Mutating a nanobody against a DUF1311 domain-containing protein

The surface this nanobody covers is a mostly helical face of a DUF1311 domain-containing protein from Alphaproteobacteria, where hydrophobic side chains lie among acidic, basic and neutral polar ones. All structures and binding effects described here are predicted by computation, and none is measured in a laboratory.

Target sequence: MTRYLTLALACTLLGSVSVQGADCGEPPMAQPNVPEGSVANADQIRDARDAVLAYSQSVDKYLTCMDQRASKLMPYLTKDQQARWDEDLTAVHERRRDLQIKMNEAIRSYRRSRQS

Starting nanobody: EVQLVESGGGVVQPGGSLRLSCAASGFPVVNTVMYWYRQAAGIERELIASIKTIFGIDYVDSVKGRFTISRDNSENTMYLQMNSLRAEDTGLYYCASDPLELGPDLRDLLYWGQGTLVTVSS

Predicted complex (target, then binder):
Amino acid sequence: MTRYLTLALACTLLGSVSVQGADCGEPPMAQPNVPEGSVANADQIRDARDAVLAYSQSVDKYLTCMDQRASKLMPYLTKDQQARWDEDLTAVHERRRDLQIKMNEAIRSYRRSRQS
Amino acid sequence: EVQLVESGGGVVQPGGSLRLSCAASGFPVVNTVMYWYRQAAGIERELIASIKTIFGIDYVDSVKGRFTISRDNSENTMYLQMNSLRAEDTGLYYCASDPLELGPDLRDLLYWGQGTLVTVSS
Repeated sequence: MTRYLTLALACTLLGSVSVQGADCGEPPMAQPNVPEGSVANADQIRDARDAVLAYSQSVDKYLTCMDQRASKLMPYLTKDQQARWDEDLTAVHERRRDLQIKMNEAIRSYRRSRQS
Repeated sequence: EVQLVESGGGVVQPGGSLRLSCAASGFPVVNTVMYWYRQAAGIERELIASIKTIFGIDYVDSVKGRFTISRDNSENTMYLQMNSLRAEDTGLYYCASDPLELGPDLRDLLYWGQGTLVTVSS
């Protein structure tokens, strides 16, 4: 009896994966950690900066792919689908922007702490 | 090097039209959120339009229906089509983009152009 519910769940998961990520992959979600600049050493700042730049490059690749896909699909999307697409891409832009703000503040705080 | 260069400003009568261009170099326009700001004399710059995606275009109320933001990825250029211009639209128009670089001096985290002057006068 309970085995039928398990099969239904598995079918739902397979359908979701094949529809959303096939052409452009997954949106970048795993943001690098940014240390507190006032207590970080130079290696921690450099490593965080390099990781933030790598994250930004993955965002660029994803957004370029998604813009091309959106241009092809726009005539076939409902208004609700367009709105969800906009929300998802907006979230990607905002995550990158927020991360850059955090990283720049860490660099400024690090520089201030070295001046004392 | 990142550069934003505005063009297309000029003098126009009320009710007239202008098309502003923002030519970008050093990054592809499709990968960033881009903005149009304007600044009237004695006032802080105000955001008037933004483009995130082909679905993510926003305007302030005072320009909705009169201004249209767009981009051409092949020319790496953003545009602002301004119709039904009014005297209150007079000002220096700037394009801006989210930065693609990190730097401690990037307090506002936007790259800015030099601006193009729009004058609406009778």

Numbering runs sequentially along each chain and follows no antibody scheme. Each variant is made from the incumbent, the best design so far, and compared with it.

1. Q: What happens when the binder takes both Phe55 to His and Leu102 to Phe? Phe55, in CDR2, rests against the target's Ala70, Met74, Leu77, Gln82, Trp85 and Asp86. Leu102, in CDR3, sits among the target's Arg49, Val52, Leu53, Gln100 and Met103.

A: The variant ranks lower, and the starting design remains the incumbent. No reliable bound structure emerges. Histidine is more polar than phenylalanine, and phenylalanine is bulkier than leucine, so either mutation could disturb a largely hydrophobic contact, but their effects cannot be separated here.

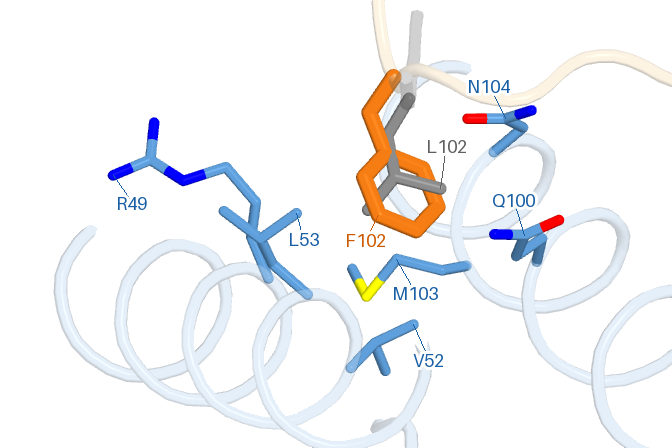
Leu102 to Phe beside target Val52, Leu53, Gln100 and Met103, with the old side chain gray, the new one orange and target residues blue. Dashes in these pictures mark polar contacts in a single prediction; some don't hold up in repeat predictions, and the text doesn't count them.

2. Q: How does Phe55 to Asn fare on its own? It removes the CDR2 ring that lies against target Met74, Leu77 and Trp85.

A: Predicted affinity is lower, and the variant cannot be placed on the target with confidence. A small polar amide probably makes a poor substitute for a broad nonpolar ring on this patch.

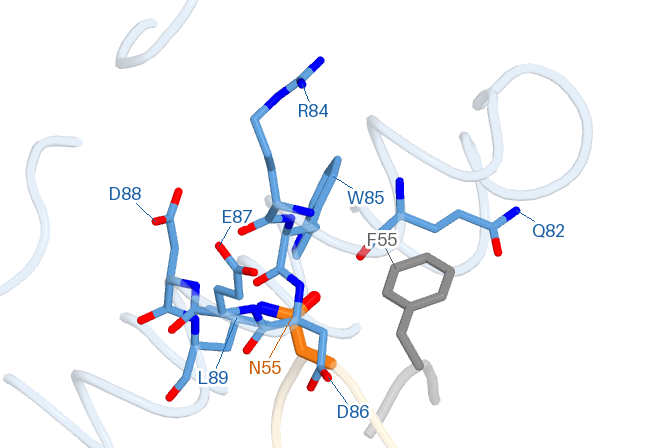
Phe55 to Asn, laid onto the incumbent's pose, near target Gln82, Trp85, Asp86 and Leu89.

3. Q: What does Leu102 to Asp do in CDR3? The leucine touches the target's hydrophobic Val52, Leu53 and Met103, as well as its basic Arg49.

A: The mutation is computed to be unfavorable, with no dependable picture of its contacts. The likely cost is stripping water from a carboxylate among nonpolar neighbors, which any attraction to Arg49 apparently fails to repay.

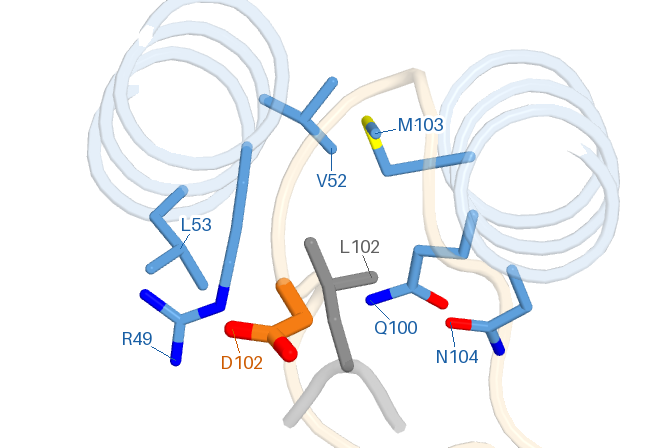
Leu102 to Asp, laid onto the incumbent's pose, among target Arg49, Val52, Leu53 and Met103.

4. Q: What follows from Gly103 to Leu? This CDR3 glycine hydrogen-bonds through its backbone to target Asn104.

A: It is predicted to diminish binding, and the bound arrangement is uncertain. Glycine needs little room and allows backbone angles that strain other residues, so leucine may crowd the target or bend the loop away from it.

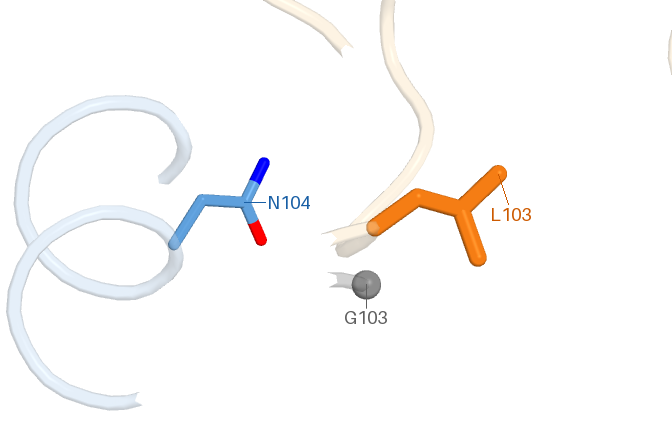
Gly103 to Leu next to target Asn104.

5. Q: How does the design respond to Thr53 to Val in CDR2? The threonine leans on target Leu89.

A: This variant ranks lower and yields no trustworthy model of the complex. Valine has nearly the shape of threonine but carries a methyl in place of the hydroxyl, which suggests that the polar group matters here.

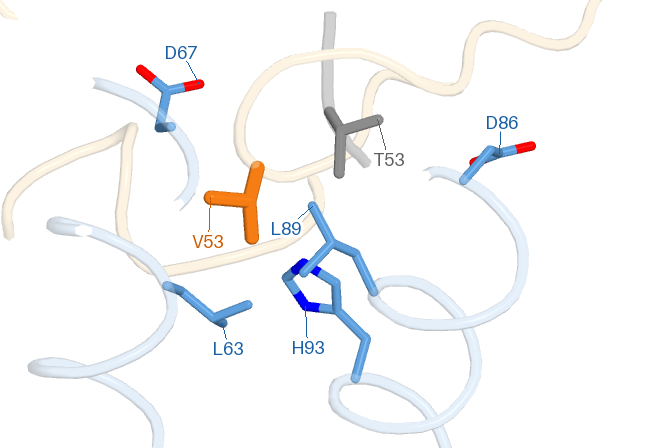
Thr53 to Val, laid onto the incumbent's pose, with target Asp67, Asp86, Leu89 and His93.

6. Q: What is the effect of Pro99 to Arg? The CDR3 proline only grazes target Arg97 and Gln100.

A: Predicted affinity is far higher, and the variant becomes the incumbent. Arg99 forms a salt bridge with target Asp60, although it also approaches the like-charged target Arg96. Binder Asn31 gains hydrogen bonds to the backbone of target Asp60 and Thr64 and a contact with Leu63, while binder Val33 and Lys52 lose touch with target His93 and Thr90, respectively. The gain may come from the new charge pair, from freeing the backbone of proline's constraint, or from both.

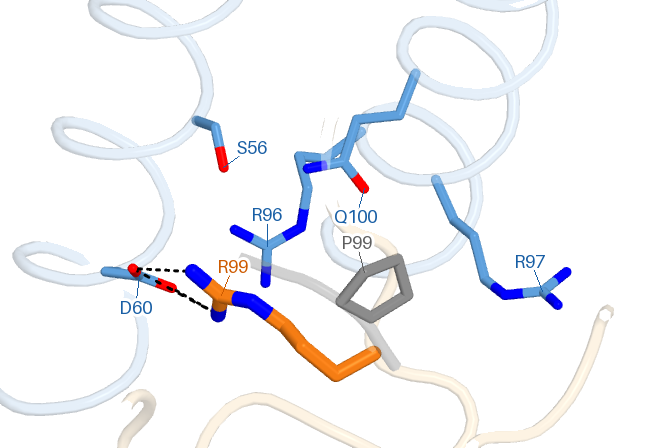
Pro99 to Arg near target Asp60, Arg96, Arg97 and Gln100.

7. Q: Where does Val30 to Gly leave the design? This CDR1 valine lies against target Asp67.

A: It ranks about level with the incumbent, and the mutation is not kept. Gly30 makes no lasting contact, and binder Asn31 no longer nestles against target Asp60. A nonpolar side chain touching an aspartate probably contributes little to begin with.

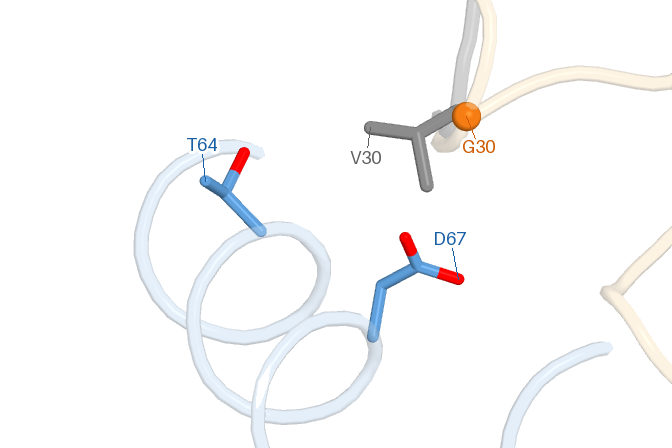
Val30 to Gly beside target Thr64 and Asp67.

8. Q: What comes of Phe55 to Met? In the incumbent, the CDR2 ring covers target Ala70, Met74, Leu77, Gln82 and Trp85.

A: The mutation is computed to be strongly unfavorable. Met55 gives up that patch and touches only target Asp86. Binder Asn31 loses hydrogen bonds to target Asp60 and its contact with Leu63, and gains elsewhere, including CDR3 backbone bonds to target Gln100, do not compensate. Taken with the asparagine result, this suggests that the site needs a flat, rigid ring as well as hydrophobicity.

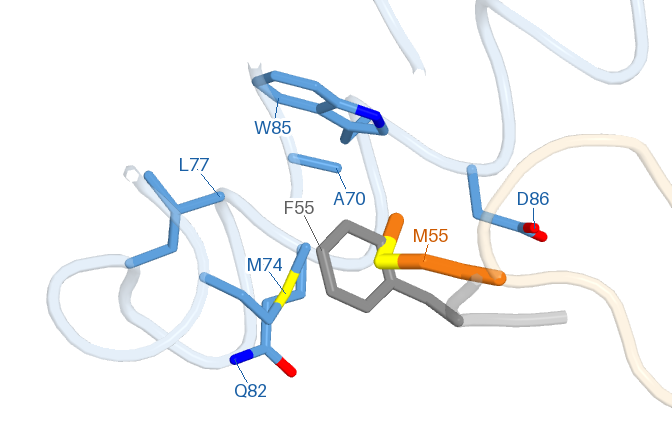
Phe55 to Met with target Ala70, Met74, Leu77, Gln82, Trp85 and Asp86.

9. Q: How do Asp58 to Lys and Leu100 to Asn fare together? Asp58, in CDR2, has no persistent target contact, while Leu100, in CDR3, rests on target Arg97, Gln100 and Ile101.

A: The pair ranks far lower. Lys58 also finds no steady partner, and Asn100 trades the leucine's packing for a hydrogen bond to target Arg96. In CDR1, Asn31 loses hydrogen bonds to target Asp60 and His93, and Thr32 parts from His93. Lost nonpolar packing is a plausible cause, but the charge reversal at position 58 may also contribute.

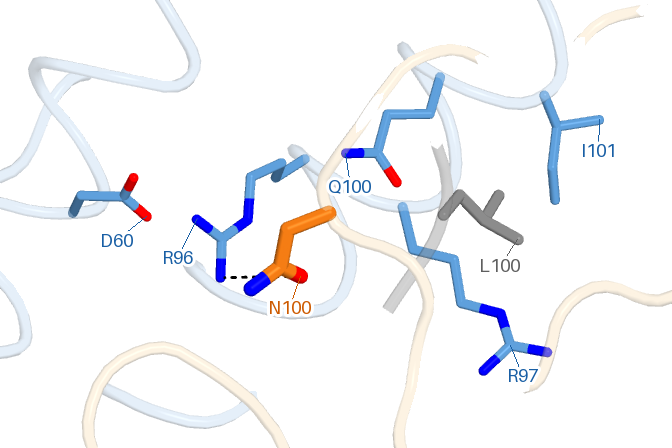
Leu100 to Asn among target Arg96, Arg97, Gln100 and Ile101.

10. Q: What does Thr53 to Asn do? In the incumbent, this CDR2 threonine hydrogen-bonds to target Asp86 and sits against both Asp86 and Leu89.

A: It is predicted to boost binding and is carried forward in the new incumbent. Asn53 keeps the same partners, and binder Thr32 loses its contact with target His93, so the contacts do not explain the gain. The amide may meet Asp86 with better geometry, a reading that fits the lower rank of valine, whose side chain cannot hydrogen-bond.

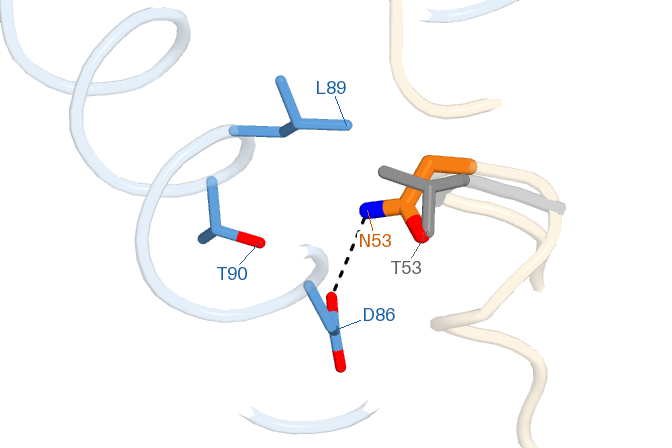
Thr53 to Asn beside target Asp86, Leu89 and Thr90.

11. Q: What happens with Asn31 to Thr in CDR1? The asparagine hydrogen-bonds to the side chains and backbone of target Asp60 and Thr64, touches Leu63, and bonds through its own backbone to Arg96.

A: Predicted affinity is essentially unchanged, so the incumbent stands. Thr31 keeps a hydrogen bond to Asp60, the packing and the Arg96 bond, but loses the bonds to Thr64 and the target backbone. Those may bring little net benefit, since water can also satisfy such groups.

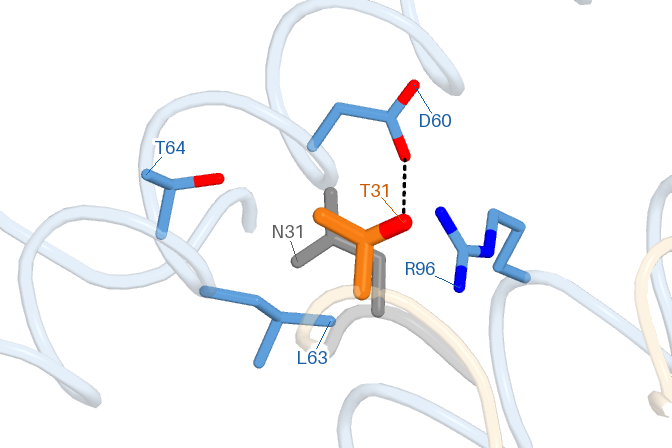
Asn31 to Thr with target Asp60, Leu63, Thr64 and Arg96.

12. Q: What if Asn31 to Thr is combined with Arg99 to Asn? Binder Asn31 hydrogen-bonds to target Asp60, Thr64 and Arg96, while binder Arg99 pairs with Asp60 and lies close to Arg96.

A: The combination ranks higher and becomes the incumbent. Thr31 rests on Asp60 and keeps the backbone bond to Arg96, and Asn99 makes backbone hydrogen bonds with target Arg97 and Gln100. Binder Val33 and Lys52 regain target His93 and Thr90, although framework Arg71 loses its salt bridge to target Asp67 and binder Asp98 loses hydrogen bonds.

Because Thr31 alone is neutral, the difference points to Asn99, at least in this pairing. Asparagine may preserve the backbone freedom gained by removing proline while avoiding arginine's repulsion from Arg96.

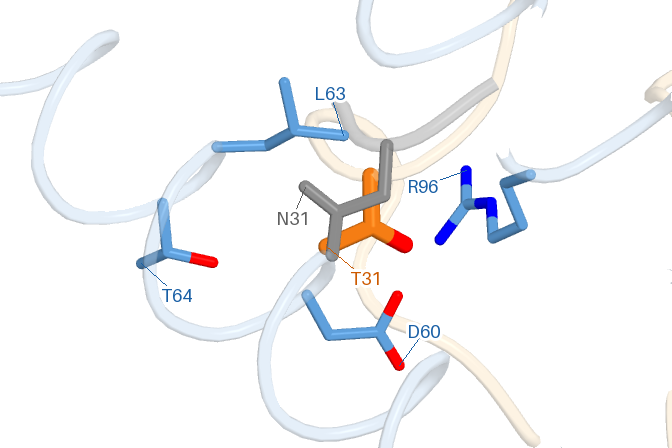
Asn31 to Thr in the paired variant, near target Asp60, Leu63, Thr64 and Arg96.

13. Q: How does the design take Leu100 to Val with Leu102 to Trp, both in CDR3? Leu100 now lies against target Arg96, and Leu102 against target Val52, Leu53, Gln100 and Met103.

A: Together they are computed to be unfavorable. Val100 still touches Arg96, while Trp102 meets target Val52, Ser56 and Gln100 but leaves Leu53 and Met103. Backbone bonds from binder Asn99 and Leu109 to target Arg97 also disappear. The indole may be too large to seat well, though the valine could share responsibility.

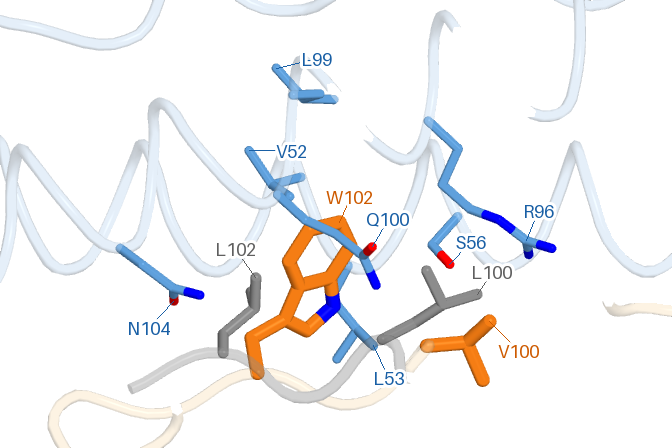
Leu100 to Val and Leu102 to Trp with target Val52, Leu53, Ser56, Arg96 and Gln100.

14. Q: What results from Leu102 to Ile? The CDR3 leucine's neighbors are again target Val52, Leu53, Gln100 and Met103.

A: The mutation is computed to be roughly neutral, and leucine stays. Ile102 holds Val52, Leu53 and Gln100 and exchanges Met103 for target Arg49. The site appears to accept either branching pattern in an aliphatic side chain of this size.

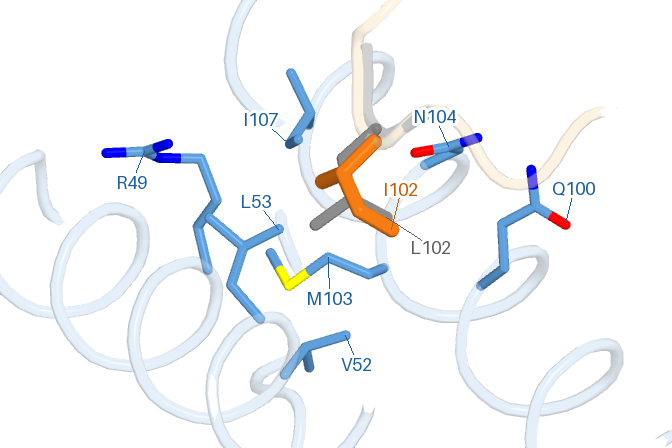
Leu102 to Ile among target Arg49, Val52, Leu53, Gln100 and Met103.

15. Q: What is the effect of Lys52 to Asp in CDR2? The lysine forms a salt bridge with target Asp86 and touches Thr90.

A: It is predicted to diminish binding sharply, and no convincing bound arrangement is found. The reversal probably turns attraction to Asp86 into repulsion, and the shorter side chain may also fail to reach Thr90.

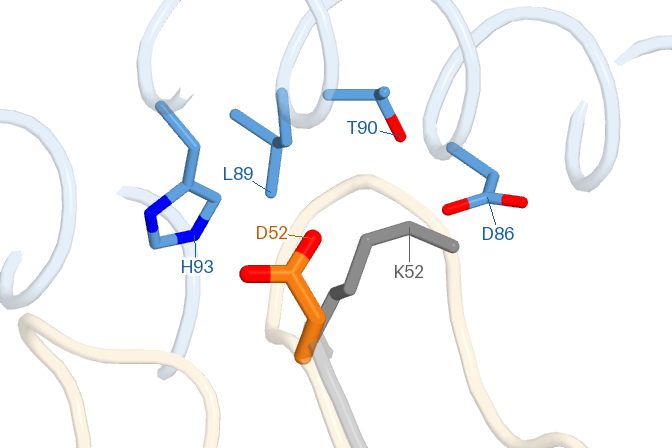
Lys52 to Asp, laid onto the incumbent's pose, near target Asp86, Leu89, Thr90 and His93.

16. Q: How does Val30 to Gln compare? The CDR1 valine still rests against target Asp67.

A: The ranking is much the same, and the incumbent is retained. Gln30 touches Asp67 and adds packing and a hydrogen bond with target Thr64. Since neither glycine nor glutamine shifts the outcome, this position seems to carry little of the interface.

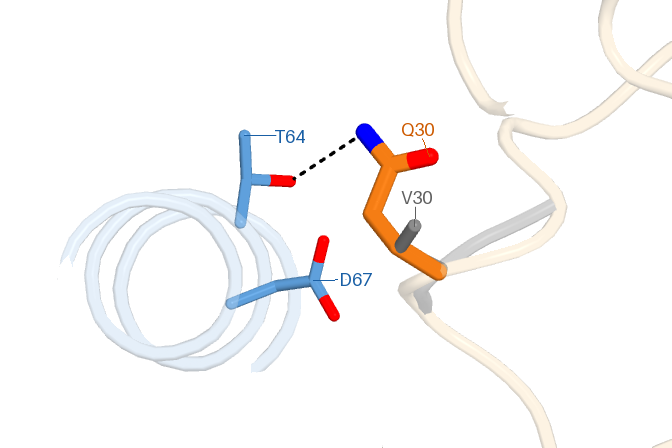
Val30 to Gln beside target Thr64 and Asp67.

The best design overall is variant 12, which ranks far higher than the start and differs from it by Asn31 to Thr, Thr53 to Asn and Pro99 to Asn.

Final nanobody: EVQLVESGGGVVQPGGSLRLSCAASGFPVVTTVMYWYRQAAGIERELIASIKNIFGIDYVDSVKGRFTISRDNSENTMYLQMNSLRAEDTGLYYCASDNLELGPDLRDLLYWGQGTLVTVSS

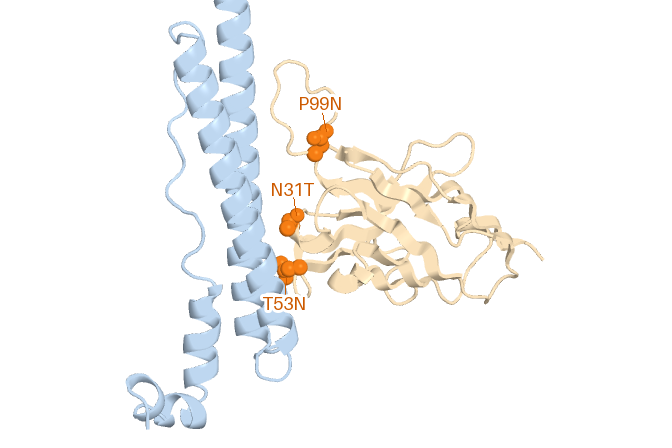
The whole final complex, with the target pale blue, the binder pale orange and the side chains that differ from the start as orange spheres.

Against this target, the predictions favor a binder that covers both hydrophobic patches. Phenylalanine at binder position 55 suits the one around target Met74, Leu77 and Trp85, and leucine or isoleucine at 102 suits the one around target Val52 and Leu53, with glycine beside it at 103. They also favor answering target Asp86 with a positive charge at 52 and a hydrogen-bonding side chain at 53, where asparagine ranks best of those tried. At 99, neutral asparagine, tested alongside Thr31, ranks above arginine, which ranks far above proline. Binder positions 30 and 31 tolerate the mutations tried.

The predictions argue against a small polar or flexible side chain at 55, a negative charge at 52 or 102, valine at 53, proline at 99 and bulk at 103. Aromatic rings at 102, replacements for Leu100 and lysine at 58 also merit caution, although that evidence comes only from paired mutations.